Interviewer: How does a binder grip a surface where exposed aromatic rings sit among acidic side chains and loop backbone? That is the problem posed by this YCII-related domain-containing protein from Actinomycetes.

The target sequence is: MYLAVTAYRNGQLPPQPAVEEHWCYLDARYAERRLLCSGPQRAGTGGVLVVRAEDEESARALLDGDPLVRDGHVSYTLTAFRATRAADRAWVDP

The starting nanobody, numbered sequentially along its chain, is: QVQLQESGGGLVQAGGSLRLSCAASGRGDTILAMGWYRQAPGKERELVATIIDFEFEYYADSVRGRFTIARDNAKNTVYLQMNSLNPEDTAVYYCNAIIIPGGRTLKKRYWGQGTQVTVSS

Predicted starting complex, target first:
């Protein structure tokens, strides 16, 4: 599992069309079961995504395909973690 | 079912002000964006203002500085304060929302029925 934390570049808000393209991108990743959850940070500085991926390269490919990342509106960090506990194991077990 | 309830349109003199409101119905829904589009006769529907994730207000260039969008999350309601109105603002104004219905994963776009705003010179 991977925790992605995004940040707006230079504190600048993404253009509205880019945000809508980003939501369409996320819809497809949710349909593929590659996202557990996601949402904006309460501080308003970016977003958070919990990613189901086999390795870091796959998680980075998912993030790099995001229109907000691809077009330079946000940067991100990734933290690998093992989901030793989950409310629904079907989402986290191999 | 998500429904959008609009109010606040009408006739106003140039230089005047109006306040539109739109309330979204539905329990357990996640609202990603709410805002306003407008359509003048013979023109395509265009974005006026939208608020995304409570934090990001977007305005068309033609209304920036004159119109203000605000959201009341407790009521799932968006307001459009329109100041310094001119005849070019005359249009049908449509509430718009992007919502993930309760118990769903995918977003959908919803439209209100529209409210007429007429600015006389």
């Amino acid at each position: 599992m991977y925790l992605a934390v995004t940040a707006y570049r230079n504190g600048q808000l993404p253009p509205q069309p880019a945000v809508e393209e980003h939501w369409c991108y996320l819809d497809a990743r949710y349909a593929e079961r590659r996202l557990l959850c996601s949402g904006p940070q309460r501080a308003g500085t970016g977003g958070v995504l919990v990613v189901r991926a086999e390795d870091e390269e796959s998680a980075r490919a998912l993030l790099d395909g995001d229109p907000l990342v691809r077009d330079g509106h946000v940067s991100y960090t990734l933290t690998a973690f093992r989901a030793t506990r989950a409310a629904d194991r079907a989402w986290v077990d191999p | 079912q998500v429904q959008l309830q609009e109010s606040g349109g009408g006739l106003v003199q140039a230089g005047g002000s109006l306040r539109l409101s739109c309330a979204a119905s539905g329990r357990g829904d996640t609202i990603l964006a709410m805002g306003w589009y407008r359509q003048a006769p013979g023109k395509e529907r265009e974005l006026v203002a939208t608020i995304i994730d409570f934090e990001f207000e977007y305005y068309a260039d033609s209304v920036r500085g004159r119109f203000t969008i605000a959201r009341d999350n407790a009521k799932n309601t968006v307001y459009l304060q329109m100041n310094s109105l001119n005849p070019e603002d005359t249009a049908v104004y449509y509430c718009n929302a992007i919502i993930i219905p309760g118990g769903r994963t995918l977003k959908k776009r919803y439209w209100g029925q529209g409210t007429q705003v007429t600015v006389s010179s």

Designer: All structures and outcomes here are computed, not measured. Initially, the binder's L32, A33, I52, I98 and K107 surround the target's helical W23. Binder K107 and R109 form salt bridges with target D27 and E20 respectively, while CDR2 meets the loop around target L13.

Interviewer: True or false: D53Y strengthens predicted binding.

Designer: True, by a large margin. In CDR2, D53 only grazes the target's P40, whereas tyrosine lies against both P40 and W23 and hydrogen-bonds to W23. A ring with a polar tip probably suits these nonpolar surfaces better than a carboxylate. This becomes the best design so far.

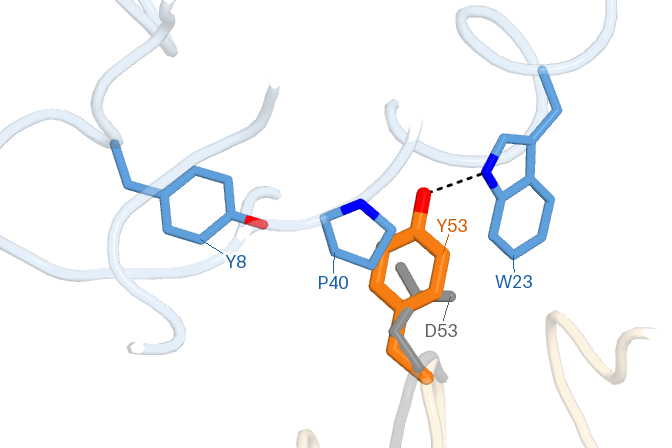
D53Y near target Y8, W23 and P40, with the old side chain gray, the new one orange and target residues blue. Only one of the repeated predictions is pictured each time, with dashes for its possible hydrogen bonds; the discussion ignores those that don't recur across predictions.

Interviewer: Say we add Y53S/L106F/K107R. Predicted gain, loss or no real change?

Designer: A large loss, with no reliable placement on the target. Serine removes the ring beside target W23, while both CDR3 mutations alter residues touching target D27. Their effects can't be separated, and we keep D53Y alone.

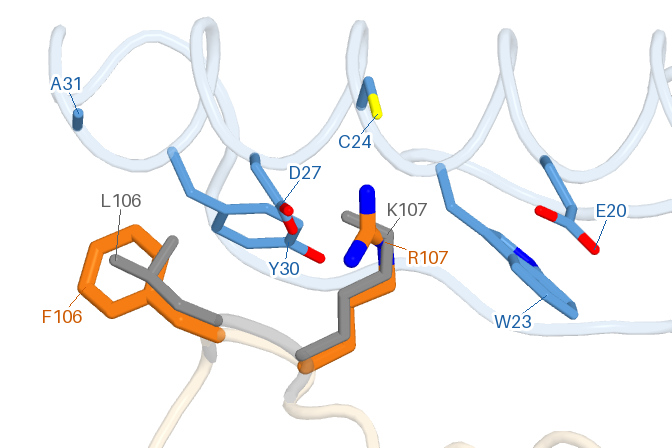
K107R and L106F near target W23, C24, D27 and Y30.

Interviewer: Does E55R/E57L/T105V reduce predicted affinity?

Designer: No, it raises it. In CDR2, E55 hardly reaches the target's G44, but arginine rests against it and hydrogen-bonds to the backbone of R42 and A43. Unlike glutamate, it can donate to carbonyls. Position 57 makes no consistent contact either way, and V105 keeps threonine's contact with target Y30. Binder T50 and Y58 also gain hydrogen bonds, to target Q16 and the L13 backbone respectively. All three mutations carry forward.

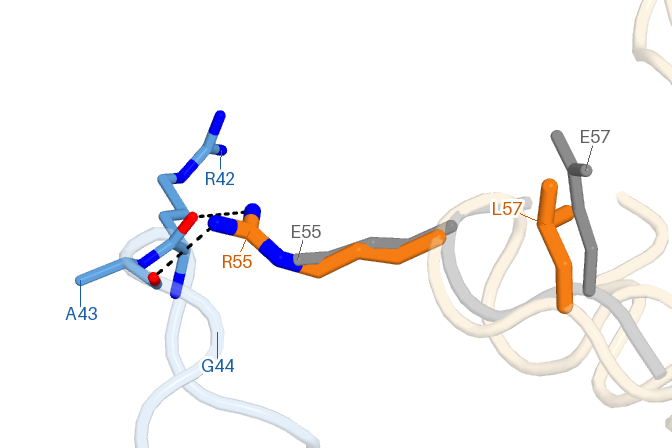
E55R and E57L with target R42, A43 and G44.

Interviewer: Does Y53D/R55V/K107M sacrifice predicted binding strength?

Designer: Yes, a great deal. Aspartate touches target P40 but gives up W23, and valine lets go of the target's R42–G44 loop. Methionine keeps lysine's contacts with target W23 and C24 but, being uncharged, loses the D27 salt bridge. Any of these could contribute, and none is kept.

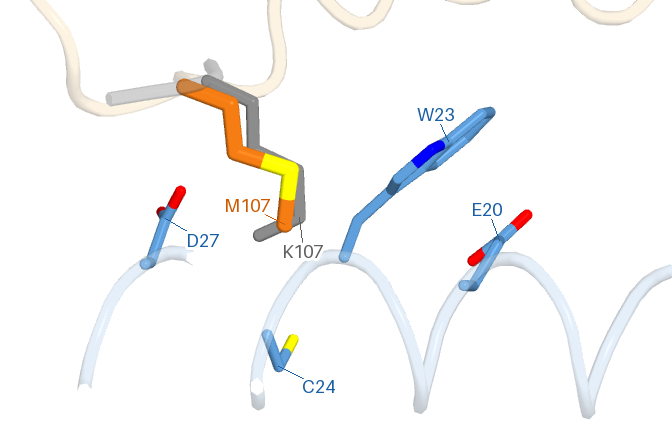
K107M near target E20, W23, C24 and D27.

Interviewer: True or false: R55V alone improves predicted binding.

Designer: False; it weakens it. Valine is short and its side chain cannot donate hydrogen bonds, so the links to the target's R42 and A43 backbone disappear, along with the G44 contact. This isolates a contribution from arginine, which stays.

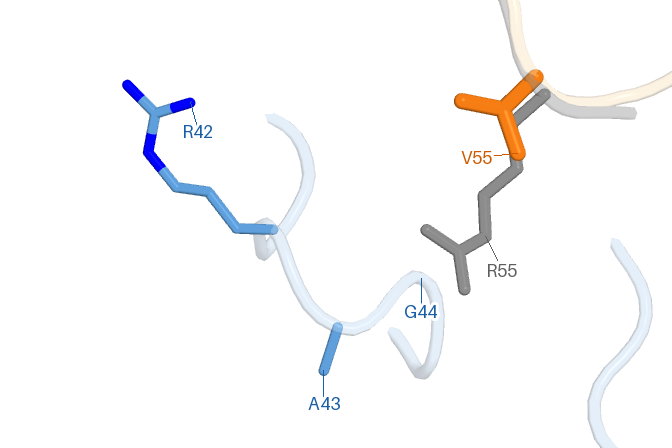
R55V beside target R42, A43 and G44.

Interviewer: Suppose we make Y53M/V105L/R109D. How does the prediction move?

Designer: Sharply down, and the complex becomes uncertain. Methionine lacks tyrosine's hydrogen bond to target W23, leucine adds bulk beside target Y30, and aspartate replaces the partner of target E20 with a like charge. Repulsion is plausible but not isolated. The best design so far stands.

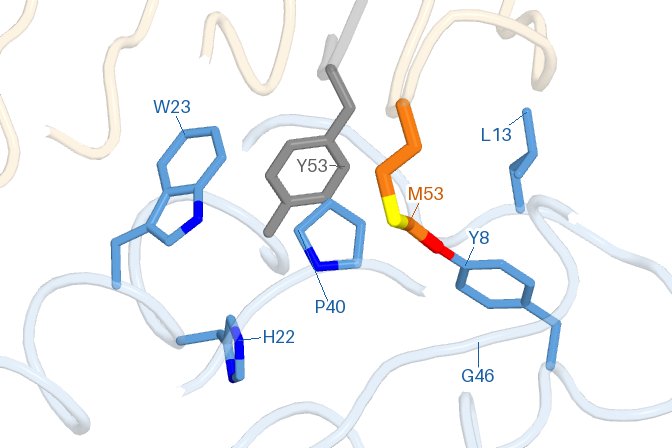
Y53M near target Y8, L13, W23 and P40.

Interviewer: Does F56W/Y58N/L106K lower the expected affinity?

Designer: No, it leaves it about the same. Tryptophan covers target Y8, L13 and G44 as phenylalanine does, and lysine still touches target D27. Asparagine gives up tyrosine's hydrogen bonds to the target's L13 and P14 backbone and merely brushes Q16. Those bonds may be dispensable, or the other mutations may compensate. Nothing carries forward.

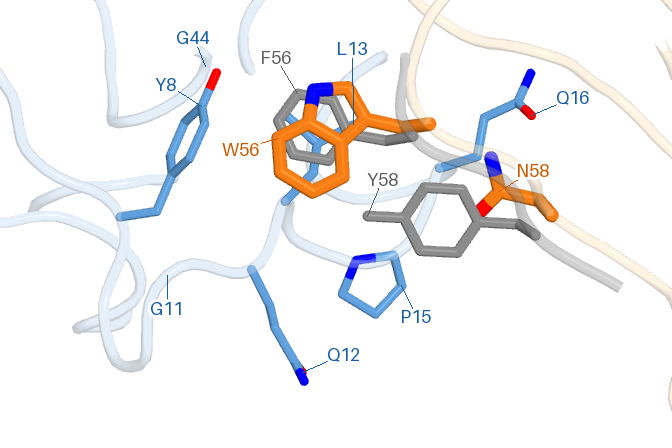
F56W and Y58N near target Y8, L13, P15, Q16 and G44.

Interviewer: Does I52A/F56L/R109S cost binding strength in the prediction?

Designer: Yes, heavily, leaving no dependable binding arrangement. Binder I52 spans target L13, Q16, V19 and W23, and alanine probably leaves a gap there. Leucine also removes the ring beside target Y8, and serine cannot form the E20 salt bridge. We keep none of them.

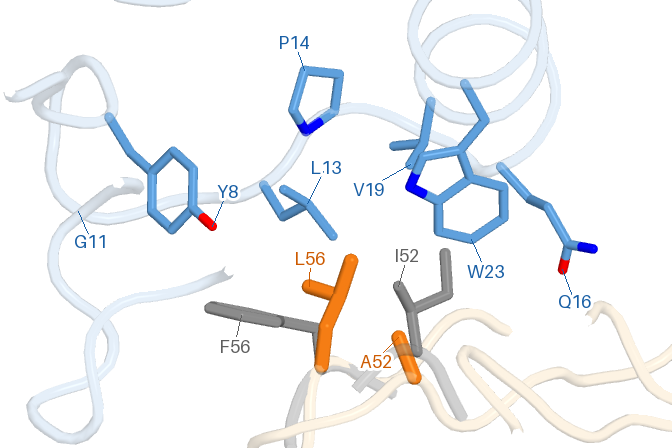
I52A and F56L laid onto the earlier design's pose, near target Y8, L13, V19 and W23.

Interviewer: True or false: I52R/V105I/R109I tightens modelled binding.

Designer: False; it is far weaker, with no trustworthy pose. Arginine brings charge into the largely nonpolar patch around target V19, which may be costly. But the E20 salt bridge goes too, and position 105 grows, so the cause is unresolved. These are dropped.

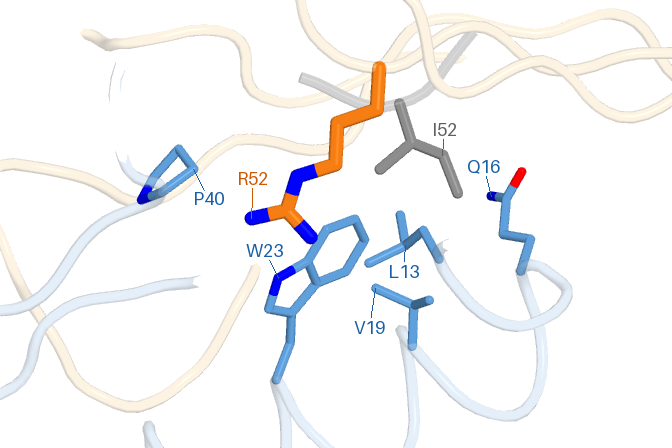
I52R laid onto the earlier design's pose, among target L13, Q16, V19 and W23.

Interviewer: Say we introduce L32P/Y58D. Is a gain, a loss or no change expected?

Designer: A large loss, and the binder has no clear placement. Proline could distort CDR1 where L32 meets target W23, while aspartate swaps a ring for a charge beside the target's P14 and P15. The best design so far is unchanged.

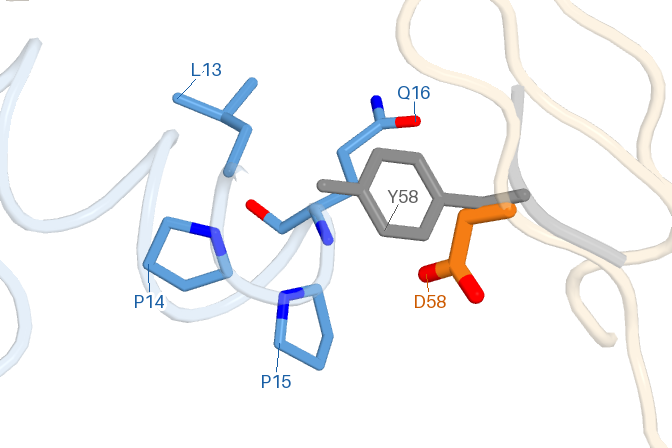
Y58D laid onto the earlier design's pose, beside target L13 through Q16.

Interviewer: Does R55I/F56L/K107S reduce computed affinity?

Designer: Yes, it does. Isoleucine only skims the target's R42 and G44, without arginine's hydrogen bonds. Leucine retains target L13 but loses Y8 and G44. Serine hydrogen-bonds to target D27, yet gives up the salt bridge and lysine's contacts with W23 and C24. The interface thins in several places, and we set this design aside.

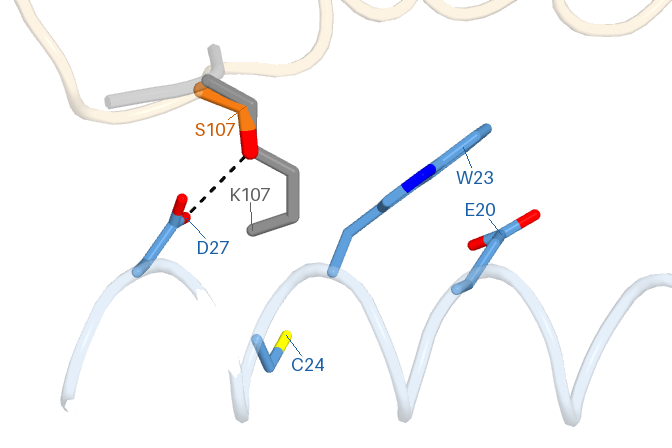
K107S near target E20, W23, C24 and D27.

Interviewer: Does A33S/L106F sacrifice modelled binding strength?

Designer: No, strength improves. In CDR1, serine keeps alanine's contact with target W23 and adds a hydrogen bond to Q16 with little extra bulk. In CDR3, leucine touches only target D27, while phenylalanine's broader ring also reaches Y30 and A31. Either or both may help, and this becomes the best design so far. It also suggests that L106F was not the main trouble when combined with Y53S/K107R.

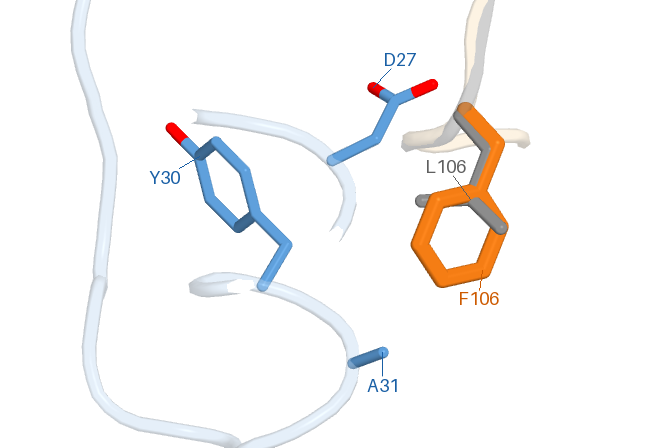
L106F beside target D27, Y30 and A31.

Interviewer: True or false: L32F/F56W/R109P strengthens predicted binding.

Designer: False; it falls steeply, and no convincing complex emerges. F56W appeared in an earlier design without a net cost, so suspicion leans toward extra bulk against target W23, or toward proline removing the E20 salt bridge and constraining CDR3. None is adopted.

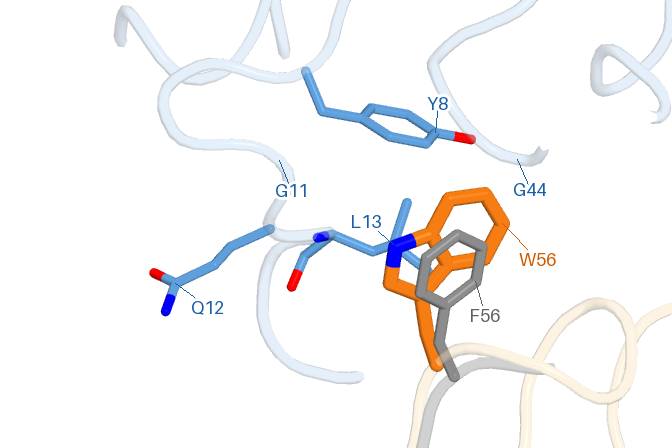
F56W laid onto the earlier design's pose, near target Y8, L13 and G44.

Interviewer: Say we engineer in R55K/F56T. Predicted gain, loss or no real change?

Designer: A large loss. Lysine keeps the charge but makes no lasting contact with the target's R42–G44 loop, suggesting that arginine's reach and multiple donors matter. Threonine loses target Y8 and G44 and scarcely meets L13. Binder S33 and Y53 lose their hydrogen bonds to the target too. R55 and F56 remain.

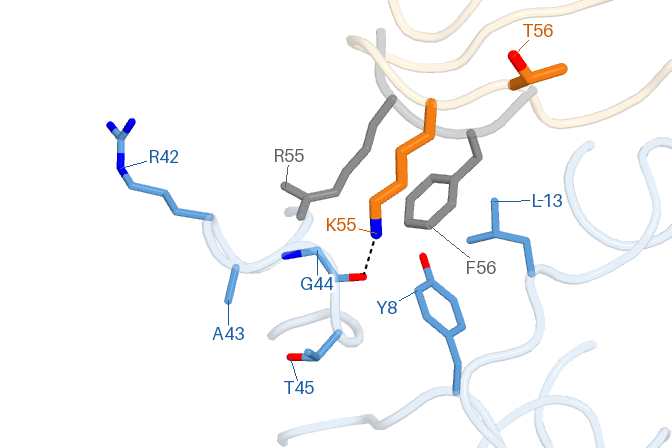
R55K and F56T near target Y8, L13 and R42 through G44.

Interviewer: Does L32V/T50L reduce the expected affinity?

Designer: Yes, greatly, and the binder's position becomes doubtful. Valine shortens the side chain meeting target W23. Leucine at 50, in CDR2, is bulkier than threonine and lacks the hydroxyl that can bond to target Q16. Either could be responsible, and neither is kept.

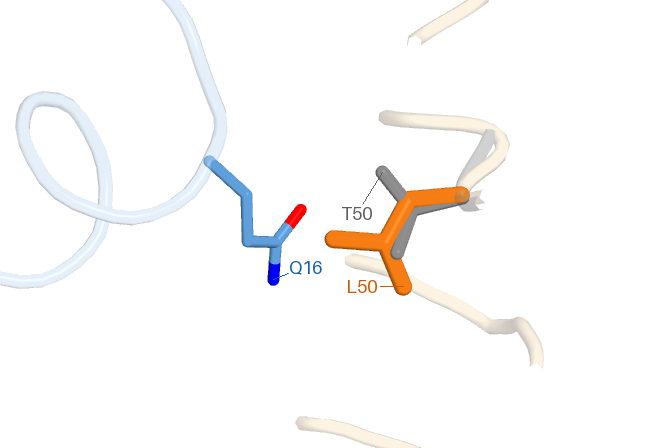
T50L laid onto the earlier design's pose, beside target Q16.

Interviewer: Does L32I/F106L/R109S give up predicted strength?

Designer: Yes, a lot, with no well-defined complex. Leucine at 106 is compatible with earlier predicted interfaces, so reverting it seems an insufficient explanation. Altered branching against target W23 or the missing E20 salt bridge is more likely. The best design so far holds.

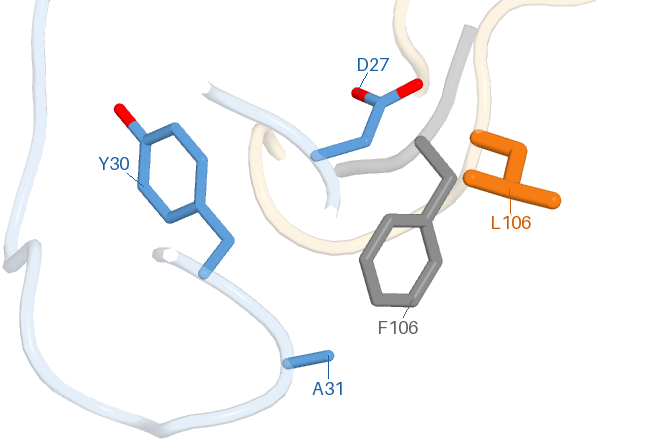
F106L near target D27, Y30 and A31.

Interviewer: True or false: Y58H/I98V improves modelled binding.

Designer: False; it is essentially unchanged. Y58 by now touches only target P15, while histidine also meets P14 and hydrogen-bonds to the L13 and P14 backbone. In CDR3, the smaller valine keeps target W23 but loses E20. The changes may cancel, or each may matter little. We retain Y58 and I98.

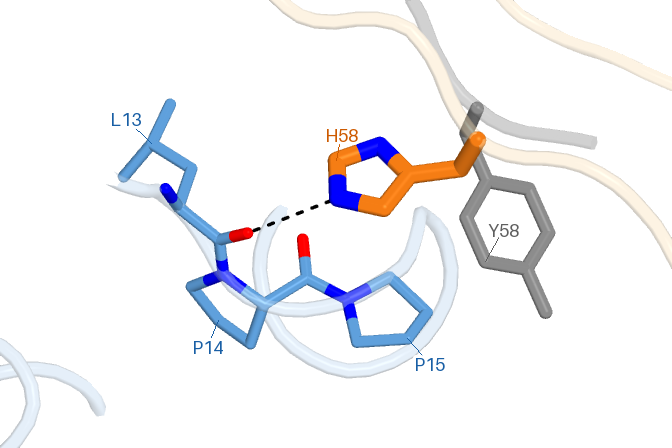
Y58H beside target L13, P14 and P15.

Interviewer: Suppose we make L32M/S33Y/F106P. Which way does predicted binding go?

Designer: Far down, with no credible pose. Methionine reshapes the contact with target W23, tyrosine may crowd the space between W23 and Q16, and proline removes the ring against target Y30 and A31. The blame can't be divided, and all three are discarded.

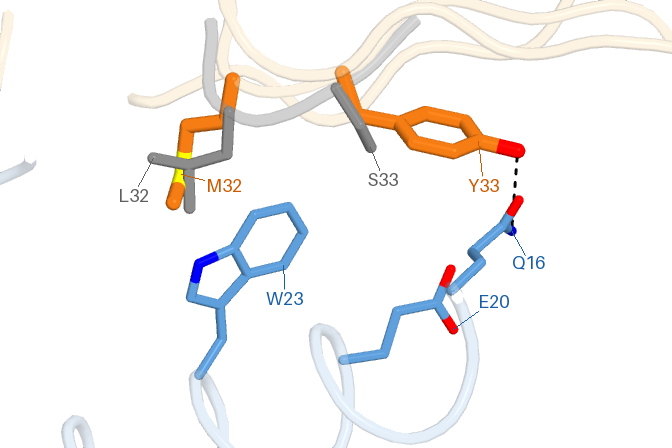
S33Y and L32M near target Q16, E20 and W23.

Interviewer: Does S33R reduce predicted affinity?

Designer: Yes, severely, and the binding arrangement becomes unreliable. Serine fits against target W23 while bonding to Q16. Arginine might seem a partner for the nearby target E20, but it is probably too large for a site that accommodates alanine and serine. S33 stays.

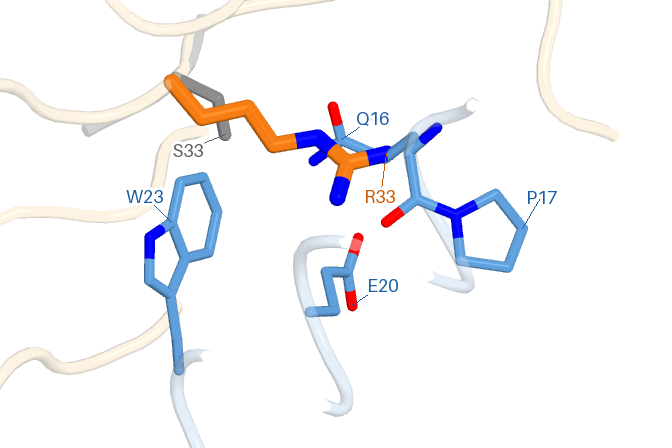
S33R laid onto the earlier design's pose, near target Q16, P17, E20 and W23.

Interviewer: Which design comes out best overall?

Designer: The one carrying A33S/D53Y/E55R/E57L/T105V/L106F. It is predicted to bind far better than the start, with a confidently modelled interface.

Its sequence is: QVQLQESGGGLVQAGGSLRLSCAASGRGDTILSMGWYRQAPGKERELVATIIYFRFLYYADSVRGRFTIARDNAKNTVYLQMNSLNPEDTAVYYCNAIIIPGGRVFKKRYWGQGTQVTVSS

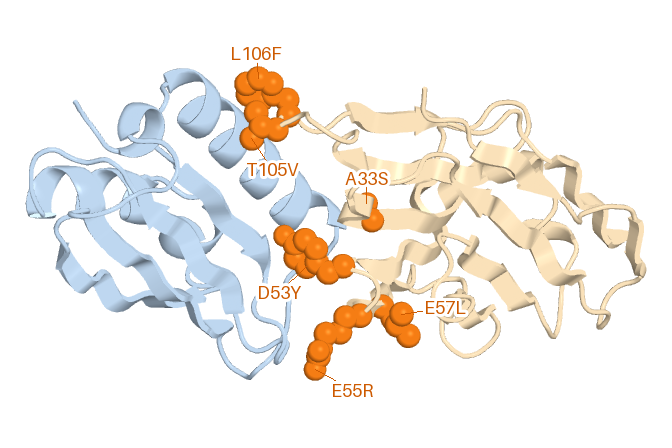
The final complex, with the target pale blue, the binder pale orange and side chains that differ from the start as orange spheres.

Interviewer: So what does this target want from a binder?

Designer: The predictions favor enclosing target W23 with tyrosine at binder position 53, aliphatic side chains at 32, 52 and 98, and a small residue at 33. Serine at 33 and threonine at 50 supply hydrogen bonds to target Q16. Arginine at 55 holds the target's R42–A43 backbone, an aromatic at 56 covers target Y8 and L13, and phenylalanine at 106 reaches target Y30 and A31. Binder K107 and R109 complement the acidic helix face, while position 58 seems more forgiving.

The clearest single-mutation warnings are against aspartate at 53, valine at 55 and arginine at 33. Every design altering L32, I52 or R109 also fares far worse, though always alongside other mutations, so the predictions favor leaving them alone without establishing that each is essential.